# A minibinder against a bacterial PIN domain protein

The starting design was an 82-residue helical minibinder, modelled with its first helix lying across a mostly helical face of the target, a bacterial PIN domain-containing protein.

Target sequence: MKIPVIDGSNYFKGMLLLVRKDNKISEPEHVIITRIGKALGFEKGFIEDAINEIIGNKYISEEPPVFSSNELAEKFIKDGLVLASSDKQIHPHEEEWLLTVAAVNKIESSWYFNEKKSLLQMKCHTIHLDADDLDVRY

Starting design: VSLRLVLFFFLNDFLNGASPEVLRELQENPDVMKQIFNLVESADDDGEISEDEIAGMSEPARRFLRELRRRAREVRDEVRRQ

This is the structural model for those sequences.
Amino acid sequence: MKIPVIDGSNYFKGMLLLVRKDNKISEPEHVIITRIGKALGFEKGFIEDAINEIIGNKYISEEPPVFSSNELAEKFIKDGLVLASSDKQIHPHEEEWLLTVAAVNKIESSWYFNEKKSLLQMKCHTIHLDADDLDVRY
Amino acid sequence: VSLRLVLFFFLNDFLNGASPEVLRELQENPDVMKQIFNLVESADDDGEISEDEIAGMSEPARRFLRELRRRAREVRDEVRRQ
Repeated sequence: MKIPVIDGSNYFKGMLLLVRKDNKISEPEHVIITRIGKALGFEKGFIEDAINEIIGNKYISEEPPVFSSNELAEKFIKDGLVLASSDKQIHPHEEEWLLTVAAVNKIESSWYFNEKKSLLQMKCHTIHLDADDLDVRY
Repeated sequence: VSLRLVLFFFLNDFLNGASPEVLRELQENPDVMKQIFNLVESADDDGEISEDEIAGMSEPARRFLRELRRRAREVRDEVRRQ
């Protein structure tokens, strides 16, 4: 799926804000957000700087991302669910963030809860990330 | 604090504040979008959005890009003073 640069920027920022909600980034979260950043075309050094500096960074607005399409917003929420559930449970602040993103992108909360249910019922060894299907355009 | 990171978040917030018409025009001009992205990647320089590139754009887009360039310089200068 080809997406504009601003959507790719919003995707990565939105994931950083998600993991910031707990004031701590776990090792599983670090691995997954690094994969997302690489899939979006960000340099490894920049991704590491972003992860290390997101907590307490005063230059970051916390506005939820608005994507150019509902399909992209759904991909974001699915990857967000994978990221948030990486330590077996979805923290209430992370769920609130994802529901806020769904709302500003006009996605029904019933869709969100169905996706959450589907994810938590999976017994899969391989983590699928929808970010791997994205192709960020200049 | 990483300059690249501060500029990335500034640029993201600034672009998201663009009117739909301006944002659409920017996305239809890949050379301009590349210059905007170069504001983040420039380690040693102020990075610039060329007046030649923006001369053919609508007046709202030109105003937006000149303000972006001005604000990016201010952000860069503020970070360098730290």

Binder L5, F8 and F9 formed the hydrophobic middle of the interface. Toward one end, binder R4 made a salt bridge with target E43. Toward the other, binder N12, D13 and N16 made polar contacts around target N10, K13 and S61.

All structures and binding outcomes here are computational predictions, and none was measured. Each design was ranked against the best one so far, called the parent.

## The face of helix 1

The first design combined N12R, L15A and E78D, and it ranked far lower than the parent. Binder N12 had hydrogen-bonded to target S9, N10 and K13, L15 had rested on target I6, and E78 had only grazed target Y59. Arginine may have been too long and too positive beside K13, while alanine offered I6 less surface. The model could not place this binder reliably, so both explanations are guesses.

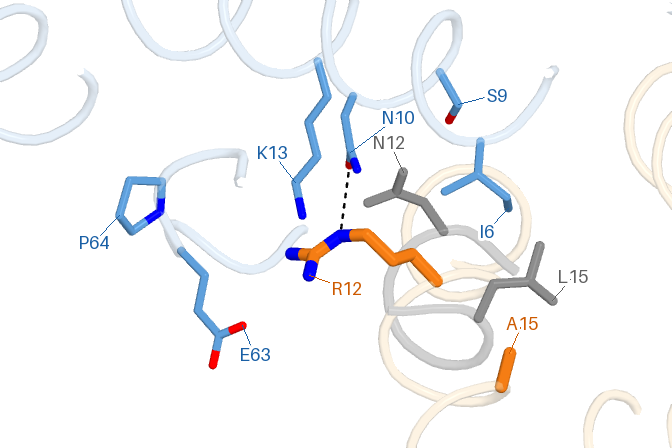
N12R and L15A near target I6, S9, N10 and K13, with old side chains in gray, new ones in orange and target residues in blue. Dashes in these pictures mark polar contacts in a single prediction; the text counts only contacts that most of the models share.

L5H, V6I and F8Y together also ranked far lower, with no dependable pose. In the parent, binder L5 touched target F46, A50 and E53, V6 touched target Y59, and F8 sat among target S9, F12, F42 and F46. Tyrosine may have pushed a hydroxyl into that largely aromatic pocket, though either of the other edits could have been responsible.

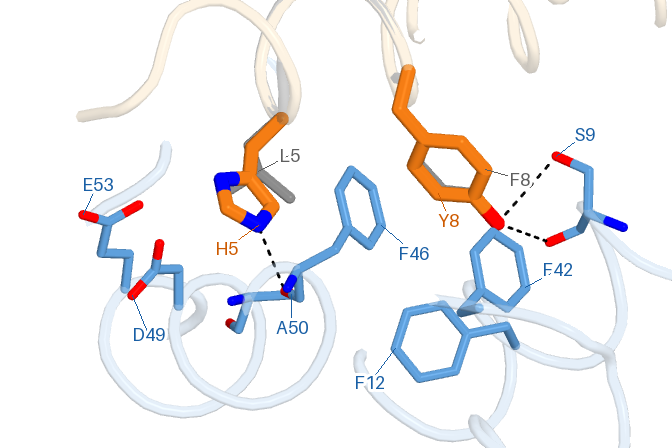
L5H and F8Y with target F12, F42, F46, A50 and E53.

D13P alone sent the design far lower and left its placement uncertain. The binder's aspartate had formed a salt bridge with target K13 and a hydrogen bond with target S61. Proline can supply neither, and its lack of a backbone amide hydrogen may also have disturbed the helix.

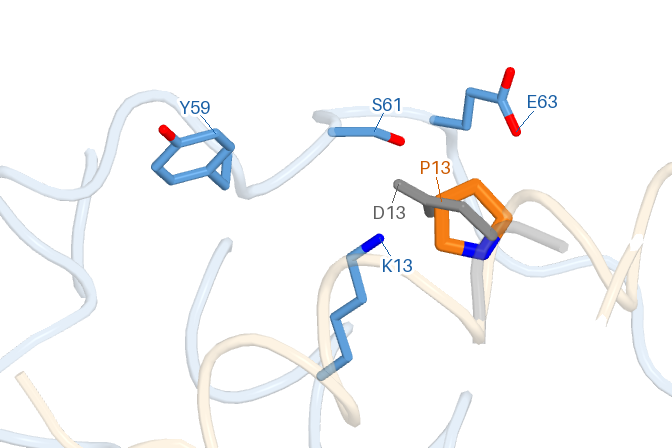
D13P beside target K13 and S61.

A design carrying F9H, D13S and Q82R ranked lower. Binder F9 had lain against target K13, L16 and I60, and Q82 had hydrogen-bonded to target Y59. No trustworthy pose emerged, but histidine is a more polar partner for that greasy patch, and serine lacks the charge that paired D13 with the target's lysine.

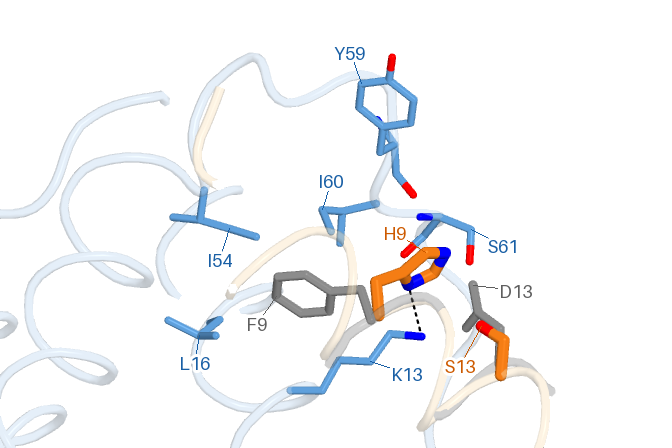
F9H and D13S near target K13, L16, I60 and S61.

## The flanks at target Y138 and E53

P30W ranked about level with the parent and was not kept. The proline, in binder helix 3, had no consistent contact, whereas tryptophan reached target Y138. Binder F8 also picked up target K13, and F9 picked up target L17 and I54. The contacts do not explain why this extra packing brought no benefit.

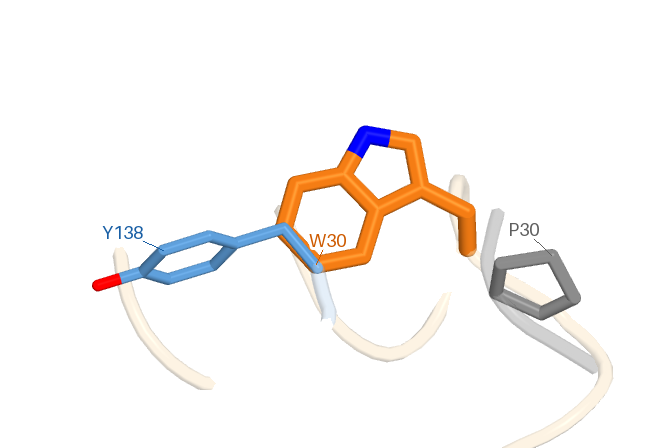
P30W next to target Y138.

With L5T, the design ranked far higher and became the parent. Leucine had offered only nonpolar contact to target F46, A50 and E53. Threonine gave up F46, stayed against the other two and hydrogen-bonded to E53. Nearby, binder V1 gained contact with E53 and S2 added a hydrogen bond to it. A small side chain with both a methyl and a hydroxyl seems well suited to this boundary between an alanine and a glutamate.

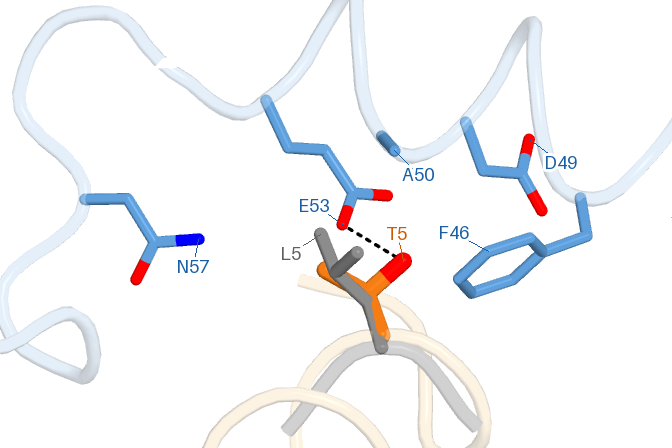
L5T among target F46, A50 and E53.

## The polar patch and its surroundings

Pairing D13E with E41Y ranked far lower than the new parent. Binder E13 still touched target S61 but lost the hydrogen bond to it and the salt bridge with target K13. Binder Y41 reached target F46 from a position with no stable contact before, and V1 slipped off target E53. Glutamate preserved the charge, so its extra length may have spoiled the geometry, although E41Y was not tested separately.

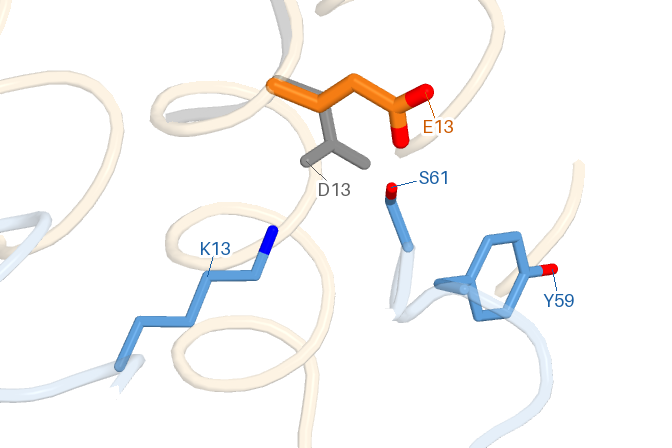
D13E with target K13, Y59 and S61.

The F9V and N16Y design came out far lower too, and could not be docked with certainty. Valine probably could not span target K13, L16 and I60 as the phenyl ring had. Tyrosine, meanwhile, replaced the compact amide that had hydrogen-bonded to target N10.

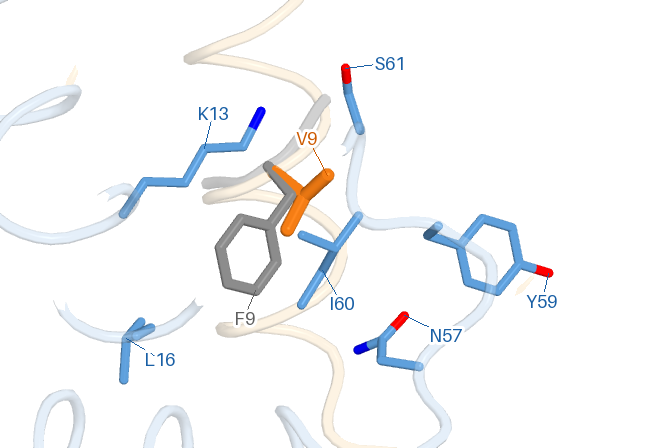
F9V facing target K13, L16 and I60.

N16Q with Q35R likewise ranked far lower, without a reliable pose. Binder Q35 had made no lasting contact, so suspicion falls on position 16, where an extra methylene could have carried the amide past target N10. An indirect effect of the arginine remains possible.

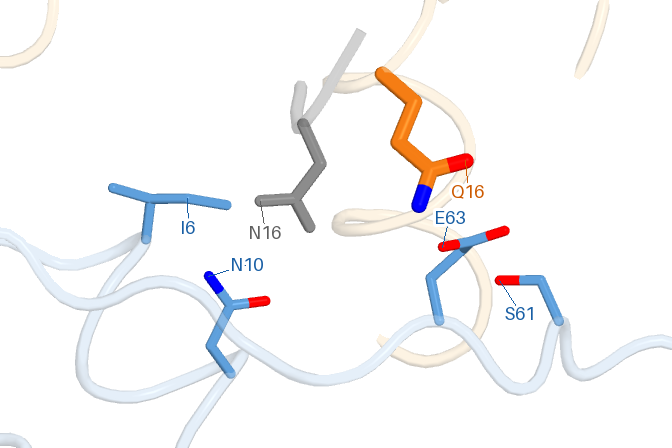
N16Q near target N10, with the variant laid onto the parent's pose.

Next came V1H, N12Y and P30W, which ranked far lower. Binder V1 had touched target E53 and Y59, and P30 had just brushed target Y138. P30W had been neutral in an earlier parent, which points toward the other edits. Tyrosine may have crowded the space by target S9, N10 and K13, but the pose was too uncertain to tell.

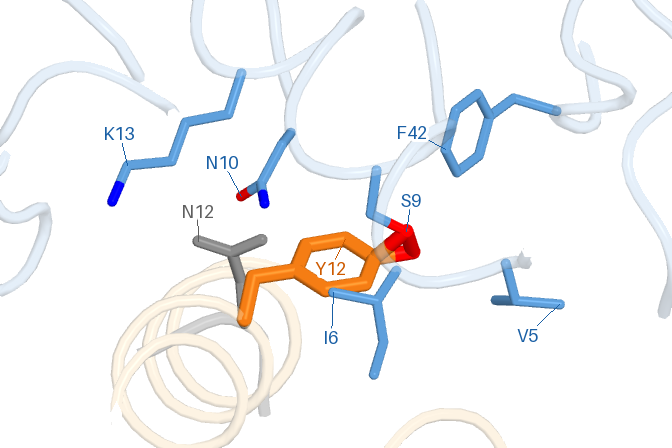
N12Y near target S9, N10 and K13.

Combining V1Y, N16Q and Q27Y also ranked far lower. Binder Y1 kept target E53 and Y59, added N57 and hydrogen-bonded to the backbone of G56. Binder Y27 extended from target P4 to I6, while N12 and M33 gained packing on target K13 and I6, respectively. Binder Q16, however, lost the hydrogen bond to target N10 and only skimmed the surface. That bond may have mattered more than all the added contact.

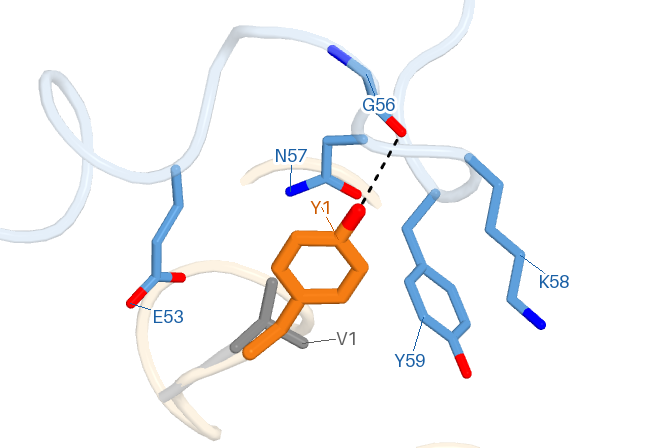
V1Y beside target E53, G56, N57 and Y59.

## The aromatic pocket and neighbouring helix positions

On its own, F8E ranked far lower, and the model no longer settled on a pose. The binder's ring had nestled against target F12, F42 and F46. Glutamate removed that aromatic packing and would have put a charge where shedding water is costly.

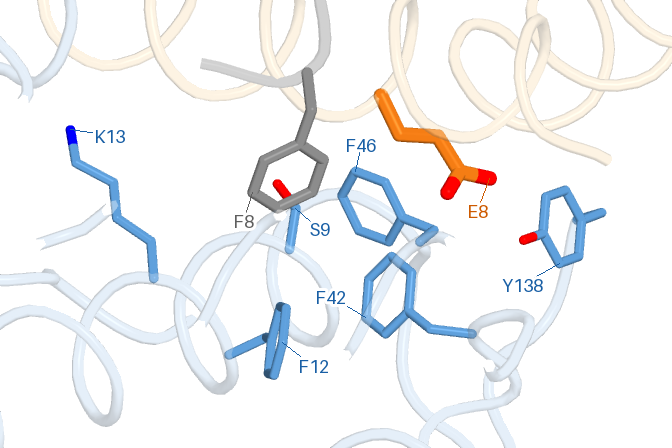
F8E at target F12, F42 and F46, with the variant laid onto the parent's pose.

A far lower rank also followed V1L, R4L and F8K. Lysine brought the opposite charge to the same nonpolar pocket, and leucine could not reproduce binder R4's salt bridge with target E43. V1L altered the contact with target E53 and Y59 as well. With no credible pose, their effects could not be separated.

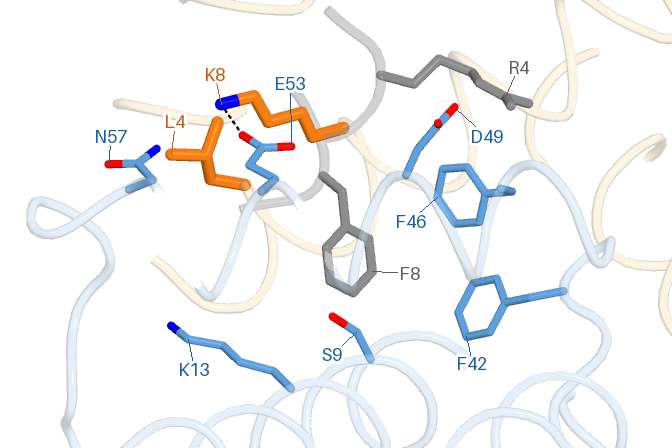
F8K and R4L near target F42, F46 and D49.

S2Y, F37D and E41Q ranked far lower as a group, again with uncertain placement. Binder S2 had hydrogen-bonded to target E53, a close fit that tyrosine might not match. Aspartate put a charge where binder F37 had covered target V5 and Y138. Binder E41 had no regular contact to lose.

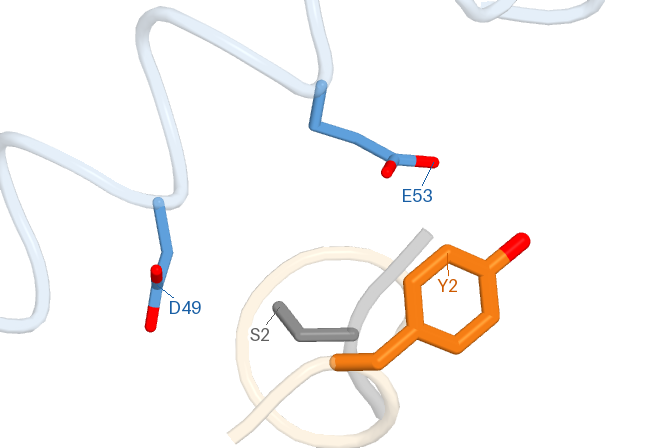
S2Y beside target D49 and E53.

N12Q plus D13E ranked far lower. Each edit lengthened a side chain by one methylene. Binder Q12 merely leaned on target K13, losing the asparagine's hydrogen bonds, while E13 still bonded to target S61 but lacked the K13 salt bridge. That bridge had now disappeared in both glutamate designs, suggesting that it needs aspartate's shorter reach.

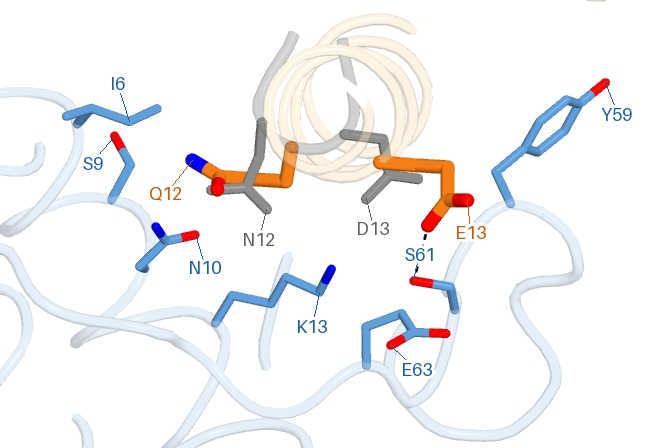
N12Q and D13E with target S9, N10, K13 and S61.

F8W together with N12V ranked higher, and this design became the parent. Binder W8 kept target S9, F42 and F46 but exchanged F12 for K13. Binder V12 rested on target S9 without the old hydrogen bonds, so those were evidently dispensable here. Elsewhere, binder F9 gained target I54, and F10 and V75 gained target Y59. Binder V1's contact and S2's added bond with target E53 were lost, as was the bridge from R4 to target E43. Better nonpolar packing may have outweighed these losses, but neither edit was tested alone.

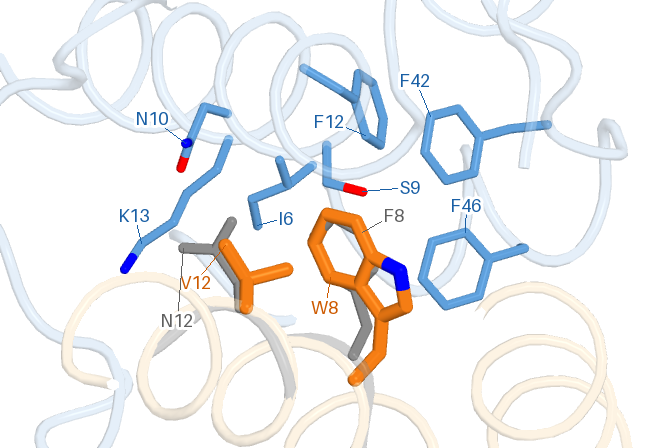
F8W and N12V among target S9, F12, K13, F42 and F46.

S2N, W8F and G47P ranked higher than that parent and were carried forward. Binder N2 kept the backbone hydrogen bond to target E53 and added a bond to target D49. The restored F8 regained target F12, and R4 moved its salt bridge from target D49 back to E43. Binder V6 recovered target Y59 as F10 left it, and V12 lost target S9. Position 47 stayed clear of the target, so any effect of proline was presumably on the binder's loop. The gain cannot be assigned to one edit, but it showed that tryptophan was not required.

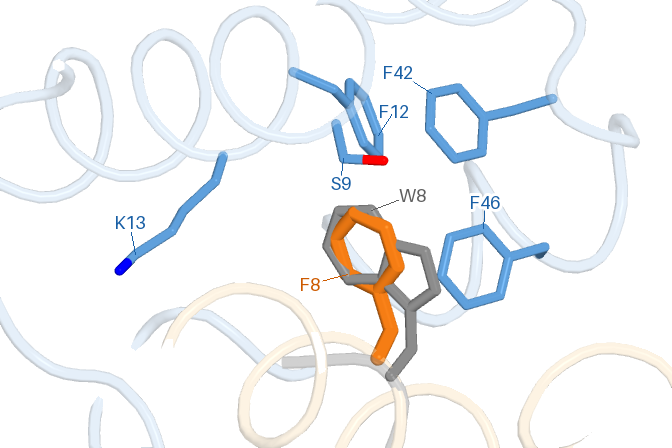
W8F with target S9, F12, F42 and F46.

## The whole interface

That last design was the best overall. It carried S2N, L5T, N12V and G47P, ranked far higher than the start and had a confidently predicted interface.

Final design: VNLRTVLFFFLVDFLNGASPEVLRELQENPDVMKQIFNLVESADDDPEISEDEIAGMSEPARRFLRELRRRAREVRDEVRRQ

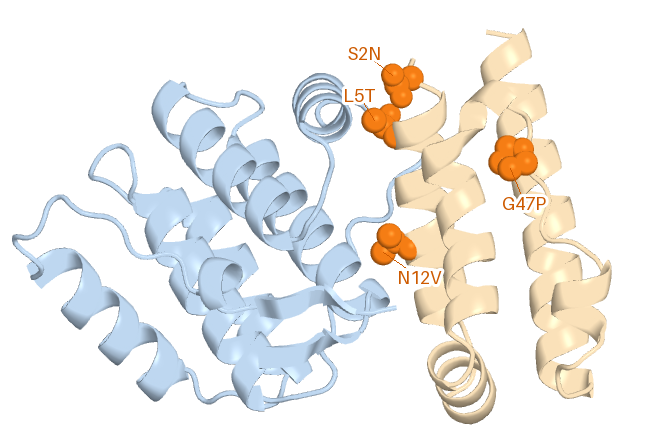
The final complex, with the target in pale blue, the binder in pale orange and side chains that differ from the start as orange spheres.

For this target, the predictions favor a helix with an aromatic centre and compact polar residues on either side. Binder position 8 suits phenylalanine against target F12, F42 and F46, with tryptophan tolerated alongside V12. Position 9 appears to need a large hydrophobe against target L16, I54 and I60. Threonine at position 5, bonding to target E53, gave the clearest single gain. Beside it, the best model used N2 to reach target D49 and R4 to pair with target E43.

At the other end, the predictions favor binder D13 for target K13 and S61, N16 for target N10, and a small residue such as valine at position 12. Binder L15 covered target I6, and F37 covered target V5 and Y138, though neither was tested alone.

The clearest things to avoid are a charge at binder position 8 and proline at 13. Longer side chains at 12, 13 or 16 appeared only in lower-ranked designs, always with other edits, and added aromatic bulk around the rim brought no predicted benefit.